Editing a minibinder against Mu-like prophage FluMu protein gp41

The target was Mu-like prophage FluMu protein gp41 from Oceanospirillaceae, represented by this sequence: MGNIKGKLTNGILFEGKKQTDYEMREVETAGELFDAEIESGGVENQLAFNGALIARQLVRVGDFTGPFGIEHIRKLSPQDFTELRKAQGKLSKASSESETEETV

The starting design was a helical minibinder of 89 residues: SSMEEKAKEVAEELFEAEKRNPGMSDTEKFFLMIRLLEEKGLTSKESIYHVLRKLVEIGRREGGVLSEEEIKELEEIAERYKRAIEEAQ

Backbone model:
């Protein structure tokens, strides 16, 4: 499955304009997972961990192409964060379509 | 310490899982590690650091399971954990 594209309700402000169109990619490397864990303060803080991972997965929001950090995620409206979490979930499910089933 | 002993057990289990299923994605391996740590009551950065260090040690000792590139990546990640732990002190 390729990148997910969608719209945020509130978006972010960039270059004086409200930016709402987003594109999000799959996690590509183990390093990204570990860096999100480091940035978030721990996996037990699931909200912060998933937010830090979203920051790495966002390709763009409107004309803003990054770099994204946890600070951008923290400023999102709850509705927009939920939208990005849904996209993140879809990417995880699509990634598992190439499943390696454990046979033990 | 008890934490280091448990982290060693997790690293050994991860290594055995890699042997059984060399096709695991990076995402699958990461969440397996998290699950195993949680089962042992460990979620700290220190515990993850110790798991990574033990994986590197085992991988170098028992060739043919982890590639040299994978071992180098794990080492680099462990170093980032060490720095993050020290900066939080």
């Amino acid at each position: 499955m390729g990148n997910i594209k969608g719209k945020l309700t509130n978006g972010i402000l960039f270059e004086g304009k409200k930016q709402t169109d987003y594109e999000m990619r799959e996690v590509e490397t183990a390093g990204e997972l570990f860096d999100a864990e480091i940035e978030s303060g721990g996996v037990e803080n699931q909200l912060a961990f998933n937010g830090a991972l979203i920051a790495r997965q966002l390709v763009r929001v409107g004309d803003f192409t990054g770099p994204f950090g946890i600070e951008h995620i923290r400023k999102l409206s709850p509705q927009d964060f939920t939208e990005l979490r849904k996209a993140q979930g879809k990417l995880s499910k699509a990634s598992s379509e190439s499943e390696t089933e454990e046979t033990v | 310490s008890s934490m280091e002993e448990k982290a060693k057990e997790v690293a050994e289990e991860l290594f055995e899982a890699e042997k059984r299923n060399p096709g695991m994605s990076d995402t699958e391996k990461f969440f397996l590690m998290i699950r195993l740590l949680e089962e042992k009551g460990l979620t700290s950065k220190e515990s993850i650091y110790h798991v990574l260090r033990k994986l590197v040690e085992i991988g170098r000792r028992e060739g043919g399971v982890l590639s040299e590139e994978e071992i180098k990546e794990l080492e680099e990640i462990a170093e980032r954990y060490k720095r993050a732990i020290e900066e939080a002190q």

Every structure and binding outcome here was predicted by computer, and none was measured at the bench.

The site centred on a target helix carrying Ala30, Gly31, Leu33, Phe34, Asp35, Glu37 and Ile38, a mixture of hydrophobic, small and acidic residues. Target Val27, Thr29 and Val43 lay in flanking loops, and Phe49 in another helix. At the start, binder Phe30, Met33, Ile48, Leu52, Ile77 and Tyr81 all met target Phe34, while binder Arg80 formed a salt bridge with target Asp35. A script chose the edits, all of them in the binder, and each mutant was compared with the best design so far, which I will call the template.

The first mutant combined glutamate 28 to lysine, methionine 33 to isoleucine, leucine 52 to glutamine and isoleucine 77 to methionine. Predicted affinity fell sharply. Binder Glu28 had made no lasting contact, but Met33, Leu52 and Ile77 had converged on target Phe34 from the second, third and fourth helices. The mutant had no reliable bound position. Reshaping that pocket and adding a polar amide may have spoiled the fit around the ring, though no edit could be singled out. The starting design remained the template.

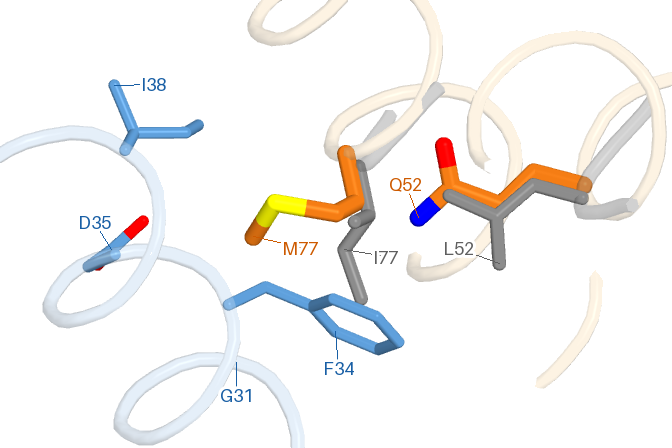
Isoleucine 77 to methionine and leucine 52 to glutamine are shown near target Gly31, Phe34, Asp35 and Ile38, with old side chains gray, new ones orange and target residues blue. Throughout, dashed lines are the polar contacts of just the one model drawn; only those that persist from model to model count as bonds in the text.

Next came glutamate 38 to arginine, in the binder's second helix, and the predicted effect was positive. The glutamate had no regular partner, whereas the arginine brushed target Val43 and Glu44. With so light a touch, the likelier explanation was charge, since a positive side chain had replaced a negative one near an acidic target residue. This mutant became the template.

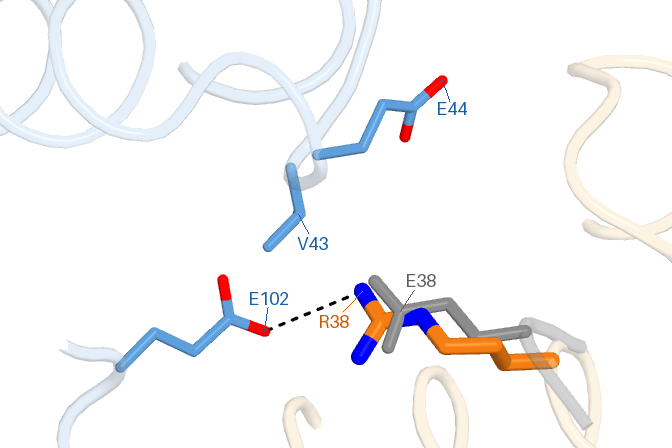
Glutamate 38 to arginine is shown with target Val43, Glu44 and Glu102.

With phenylalanine 31 to serine, on the same helix, computed binding went down. Binder Phe31 had rested against target Phe49, and the small, polar serine kept no hold on the target. Elsewhere, binder Lys45 gained a salt bridge to target Glu37, while binder Tyr81 lost its hydrogen bond to the backbone of target Phe34. The new bridge apparently could not make up for the losses, and Phe31 stayed.

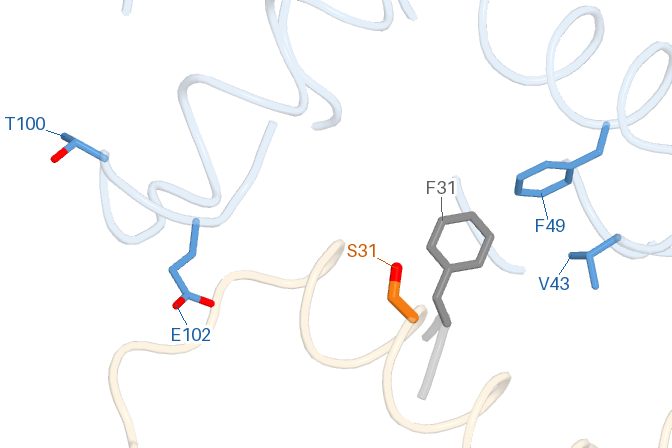
Phenylalanine 31 to serine is shown with target Val43 and Phe49.

A mutant carrying glutamate 5 to arginine, aspartate 26 to histidine and leucine 37 to methionine outperformed the template in silico. Binder positions 5 and 37 had no persistent contact before or after. Binder Asp26 had touched target Ala30 and hydrogen-bonded to its backbone; histidine gave up that bond and lay against target Thr29 and Ala30. The salt bridge from binder Lys45 to target Glu37 also appeared. Broader packing or less negative charge near an acidic site could have helped, but the edits were not separated. All three were carried forward.

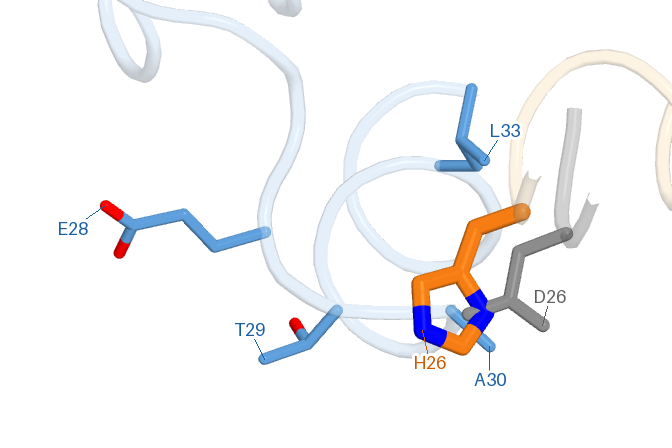
Aspartate 26 to histidine is shown with target Glu28, Thr29, Ala30 and Leu33.

Predicted affinity was lower after threonine 27 to isoleucine, again in the second helix. The threonine had only grazed target Val27, Leu33 and Ser92, and the isoleucine settled more fully against the same residues. The contacts did not explain the decline, a reminder that added hydrophobic contact need not improve a prediction. The edit was dropped.

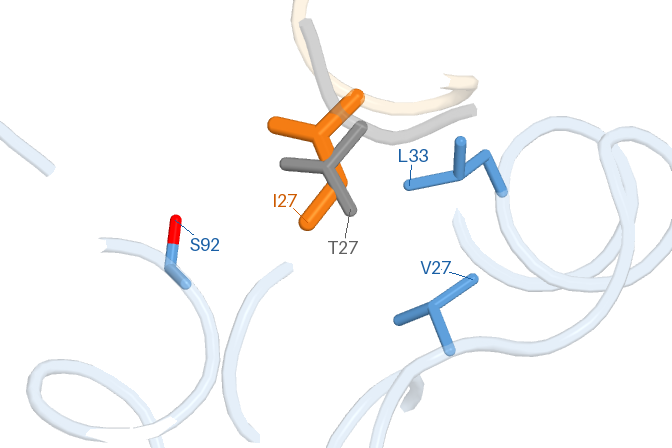
Threonine 27 to isoleucine is shown with target Val27, Leu33 and Ser92.

Leucine 52 to methionine, glutamate 73 to valine, isoleucine 77 to leucine and tyrosine 81 to phenylalanine came together, and computed binding went down steeply. In the template, binder Glu73 hydrogen-bonded to the backbone of target Ala30 and Gly31, and binder Tyr81 to target Glu37 and the backbone of Phe34. Neither valine nor phenylalanine has a side chain able to do that. The other edits altered shapes beside target Phe34. No dependable complex emerged, so the cause remained uncertain, and the template stood.

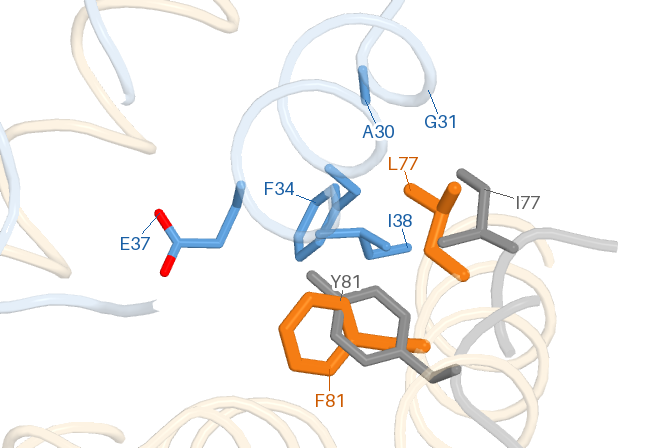
Tyrosine 81 to phenylalanine and isoleucine 77 to leucine are shown with target Ala30, Gly31, Phe34, Glu37 and Ile38.

For phenylalanine 30 to arginine, the predicted effect was strongly negative. From the second helix, binder Phe30 had reached among target Leu33, Phe34, Glu37, Val43 and Phe49. With arginine there, the binder could not be placed with confidence. This mostly hydrophobic patch probably suited a nonpolar ring far better than a charged group, even with a glutamate close by. Phe30 was retained.

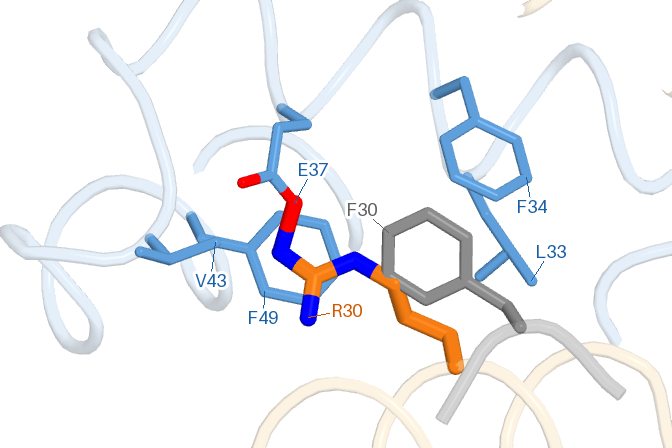
Phenylalanine 30 to arginine is shown with target Leu33, Phe34, Glu37, Val43 and Phe49.

Phenylalanine 30 to histidine followed, and it too underperformed badly in silico, leaving no trustworthy bound structure. Histidine offered a flat ring, but a smaller and more polar one. Together, the two mutants suggested that this patch needed the hydrophobic bulk of phenylalanine, and that a ring alone was not enough. The template was unchanged.

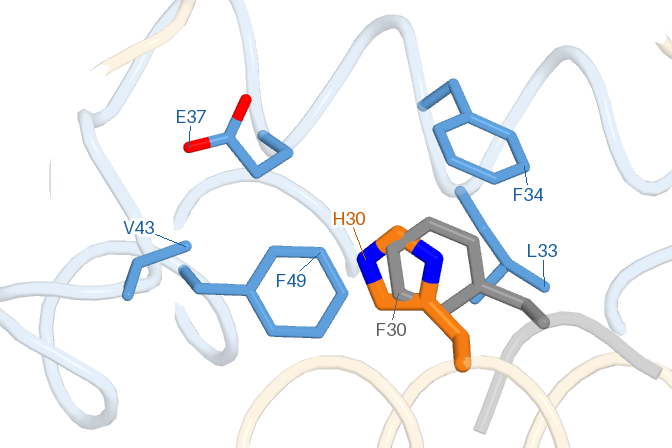
Phenylalanine 30 to histidine is shown with target Leu33, Phe34, Glu37, Val43 and Phe49.

The next mutant carried serine 25 to aspartate, glutamate 28 to histidine, arginine 38 to leucine and leucine 52 to arginine. Its predicted affinity was much lower. Binder Ser25, in a loop, had skimmed target Ser95, and binder Glu28 and Arg38 had made similarly faint contacts. Binder Leu52, however, had pressed on target Phe34. A charge in that pocket was a plausible cause, though unproven with several edits and no clear binding arrangement. None was kept.

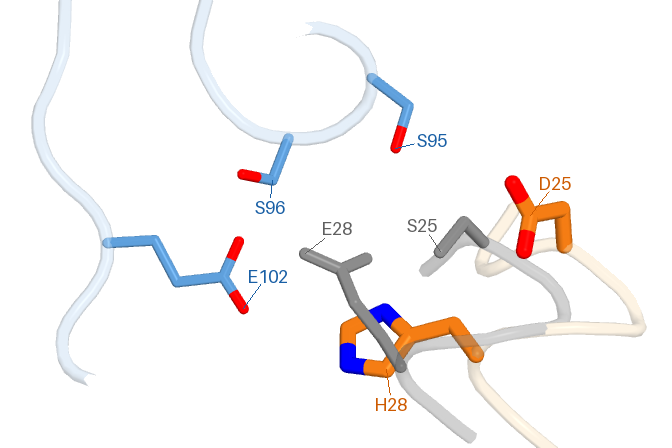
Glutamate 28 to histidine and serine 25 to aspartate are laid onto the template's pose, near target Ser95, Ser96 and Glu102.

With arginine 38 to tryptophan, leucine 52 to tyrosine, isoleucine 77 to tryptophan and arginine 80 to tryptophan, predicted affinity fell a long way. Binder Leu52 and Ile77 had flanked target Phe34, with Ile77 also lying close against target Ala30 and Gly31, so large rings may have crowded the pocket. Tryptophan also could not replace the salt bridge from binder Arg80 to target Asp35. The mutant found no convincing position and was set aside.

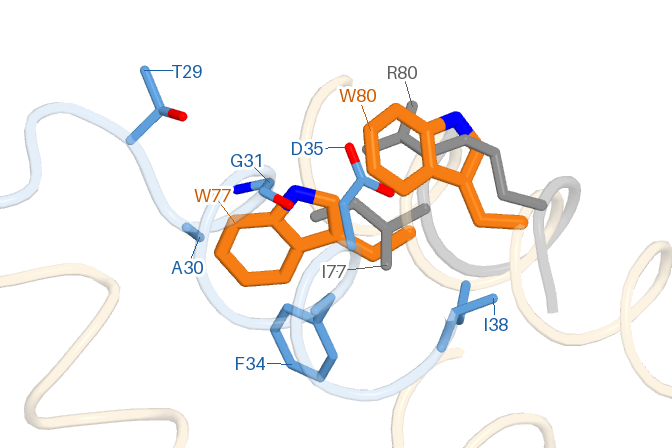
Isoleucine 77 to tryptophan and arginine 80 to tryptophan are laid onto the template's pose, near target Ala30, Gly31, Phe34 and Asp35.

Then came glutamate 28 to leucine, methionine 33 to serine and arginine 38 to glutamate. Computed binding went down by a wide margin, and the placement became unreliable. Binder Glu28 had been just within reach of target Ser96, while Met33 had covered part of target Phe34, which serine was probably too short to do. The edit at binder position 38 also undid an earlier gain. Their shares of the loss were unknown, and the template stayed.

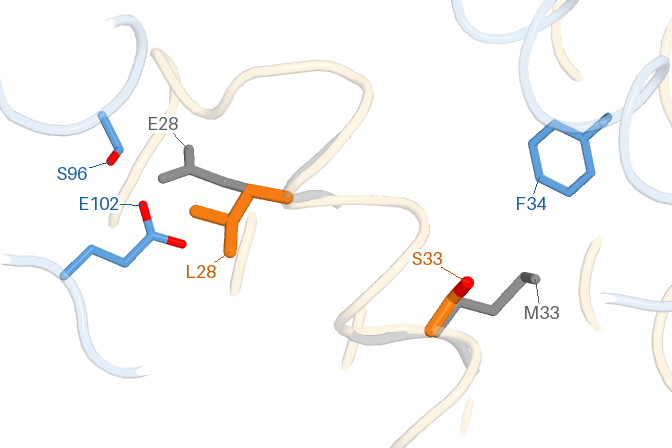
Glutamate 28 to leucine and methionine 33 to serine are laid onto the template's pose, near target Phe34, Ser96 and Glu102.

Glutamate 73 to aspartate, in the fourth helix, left predicted affinity about the same. The aspartate, shorter by one carbon, kept the charge but lost the hydrogen bonds to the backbone of target Ala30 and Gly31. Those bonds therefore seemed to add little, perhaps because water could satisfy the same groups. The template kept Glu73.

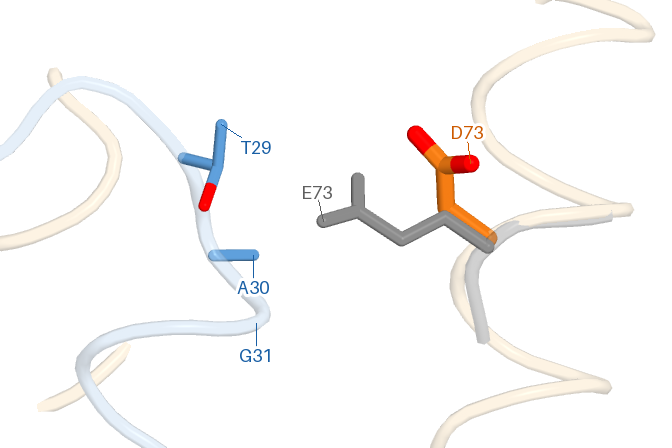
Glutamate 73 to aspartate is shown with target Thr29, Ala30 and Gly31.

Serine 2 to glutamate, glutamate 18 to leucine, threonine 27 to glutamate and alanine 84 to isoleucine were made together, and predicted affinity rose. Binder positions 2 and 18, in the first helix, had no sustained contact either way. Binder Glu27 lay against target Val27 and Leu33, which threonine had only grazed, and binder Ile84 leaned on target Ile38, which alanine had scarcely reached. Fuller packing may have helped, although isoleucine at 27 had shown that packing there was no guarantee. No edit could be credited alone, and all four entered the template.

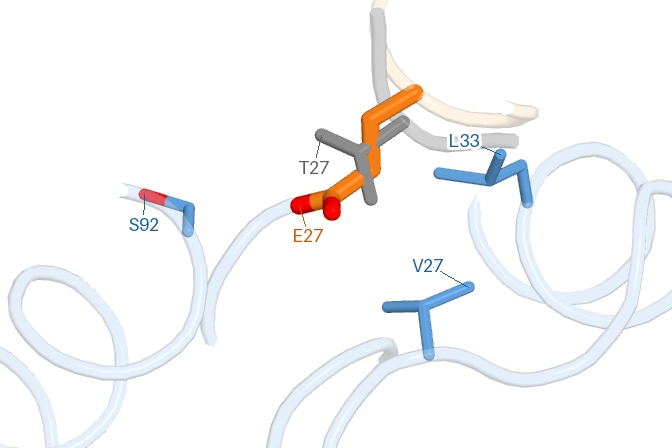
Threonine 27 to glutamate is shown with target Val27, Leu33 and Ser92.

A mutant with glutamate 28 to aspartate, phenylalanine 30 to isoleucine, lysine 45 to methionine and isoleucine 77 to phenylalanine greatly underperformed in silico. In the template, binder Glu28 now touched target Ser95 and hydrogen-bonded to the backbone of Ser96, while binder Lys45 paired with target Glu37. The edits shortened the former, neutralized the latter and reshaped the pocket around target Phe34. With no credible complex to inspect, any of these could have mattered. The mutant was discarded.

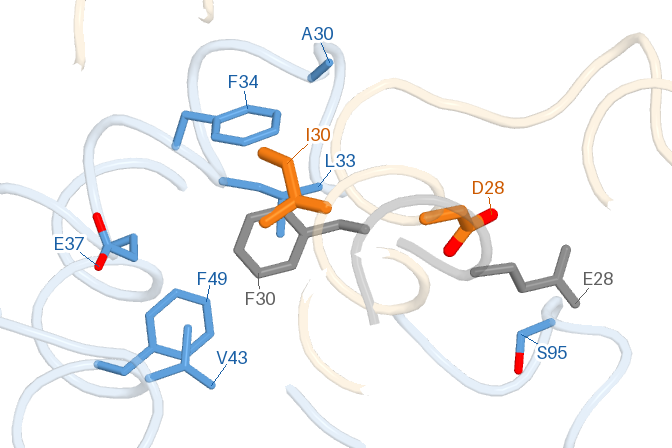
Phenylalanine 30 to isoleucine and glutamate 28 to aspartate are laid onto the template's pose, near target Leu33, Phe34, Val43, Phe49 and Ser95.

For isoleucine 84 to valine, in the fourth helix, the predicted effect was roughly neutral. Valine still rested on target Ile38, and binder Glu27 picked up a contact with target Ser92. Either branched hydrophobic side chain appeared able to fill this spot. Ile84 remained in the template.

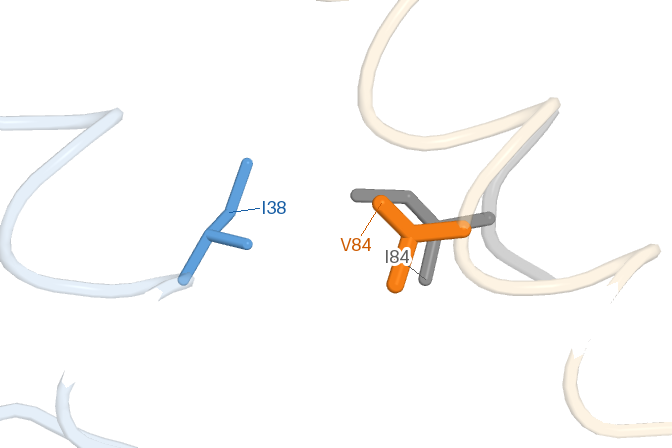
Isoleucine 84 to valine is shown with target Ile38.

After arginine 38 to isoleucine, isoleucine 48 to valine, glutamate 73 to lysine and arginine 80 to valine, predicted affinity was far lower. Binder Ile48, in the third helix, had met target Phe34 and Glu37, and valine offered less bulk there. The mutant also removed the charge at binder position 38, reversed the charge near target Gly31 and took away the partner of target Asp35. No firm binding arrangement was found to distinguish these possible causes, and the template held.

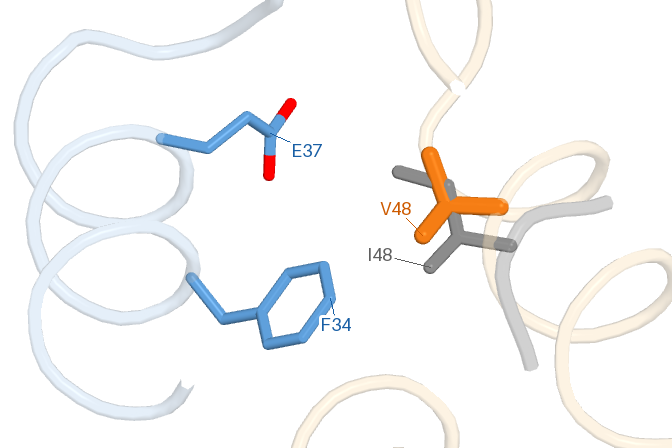
Isoleucine 48 to valine is shown with target Phe34 and Glu37.

The best design overall was thus the thirteenth mutant, which had accumulated Glu2, Arg5, Leu18, His26, Glu27, Met37, Arg38 and Ile84. Its interface was modelled with confidence, and its predicted affinity was far higher than that of the starting design.

Its sequence was: SEMERKAKEVAEELFEALKRNPGMSHEEKFFLMIRLMREKGLTSKESIYHVLRKLVEIGRREGGVLSEEEIKELEEIAERYKRIIEEAQ

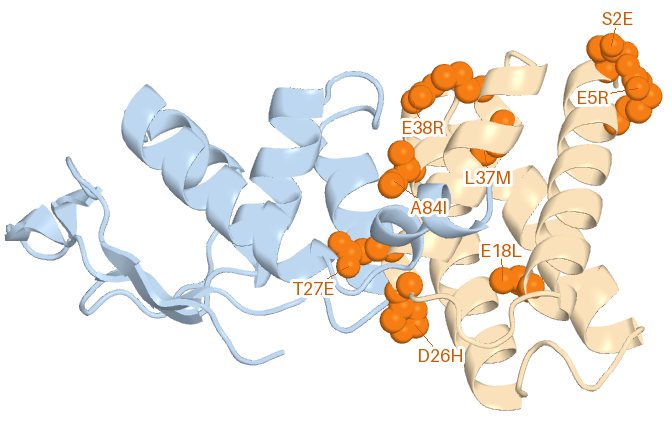
The whole final complex is shown with the target pale blue, the binder pale orange and the side chains that differ from the start as orange spheres.

So what did this target want from a binder? The predictions favored a hydrophobic pocket around target Phe34, built from binder Phe30, Met33, Ile48, Leu52, Ile77 and Tyr81. The clearest evidence was for phenylalanine at binder position 30, with a neighbouring phenylalanine at 31 facing target Phe49. Around that core, they favored binder Arg38 over glutamate. The best design also paired binder Lys45 and the Tyr81 hydroxyl with target Glu37, and binder Arg80 with target Asp35, though none of these was edited alone. Binder His26, Glu27 and Ile84 were favored as members of groups; valine served about as well at 84, as did aspartate in place of glutamate at 73.

The predictions argued against polar replacements for binder Phe30 or Phe31, and against isoleucine at 27. More tentatively, because the evidence came from combined edits, they favored preserving the salt bridges and avoiding new charge, extra bulk or shorter side chains in the pocket around target Phe34.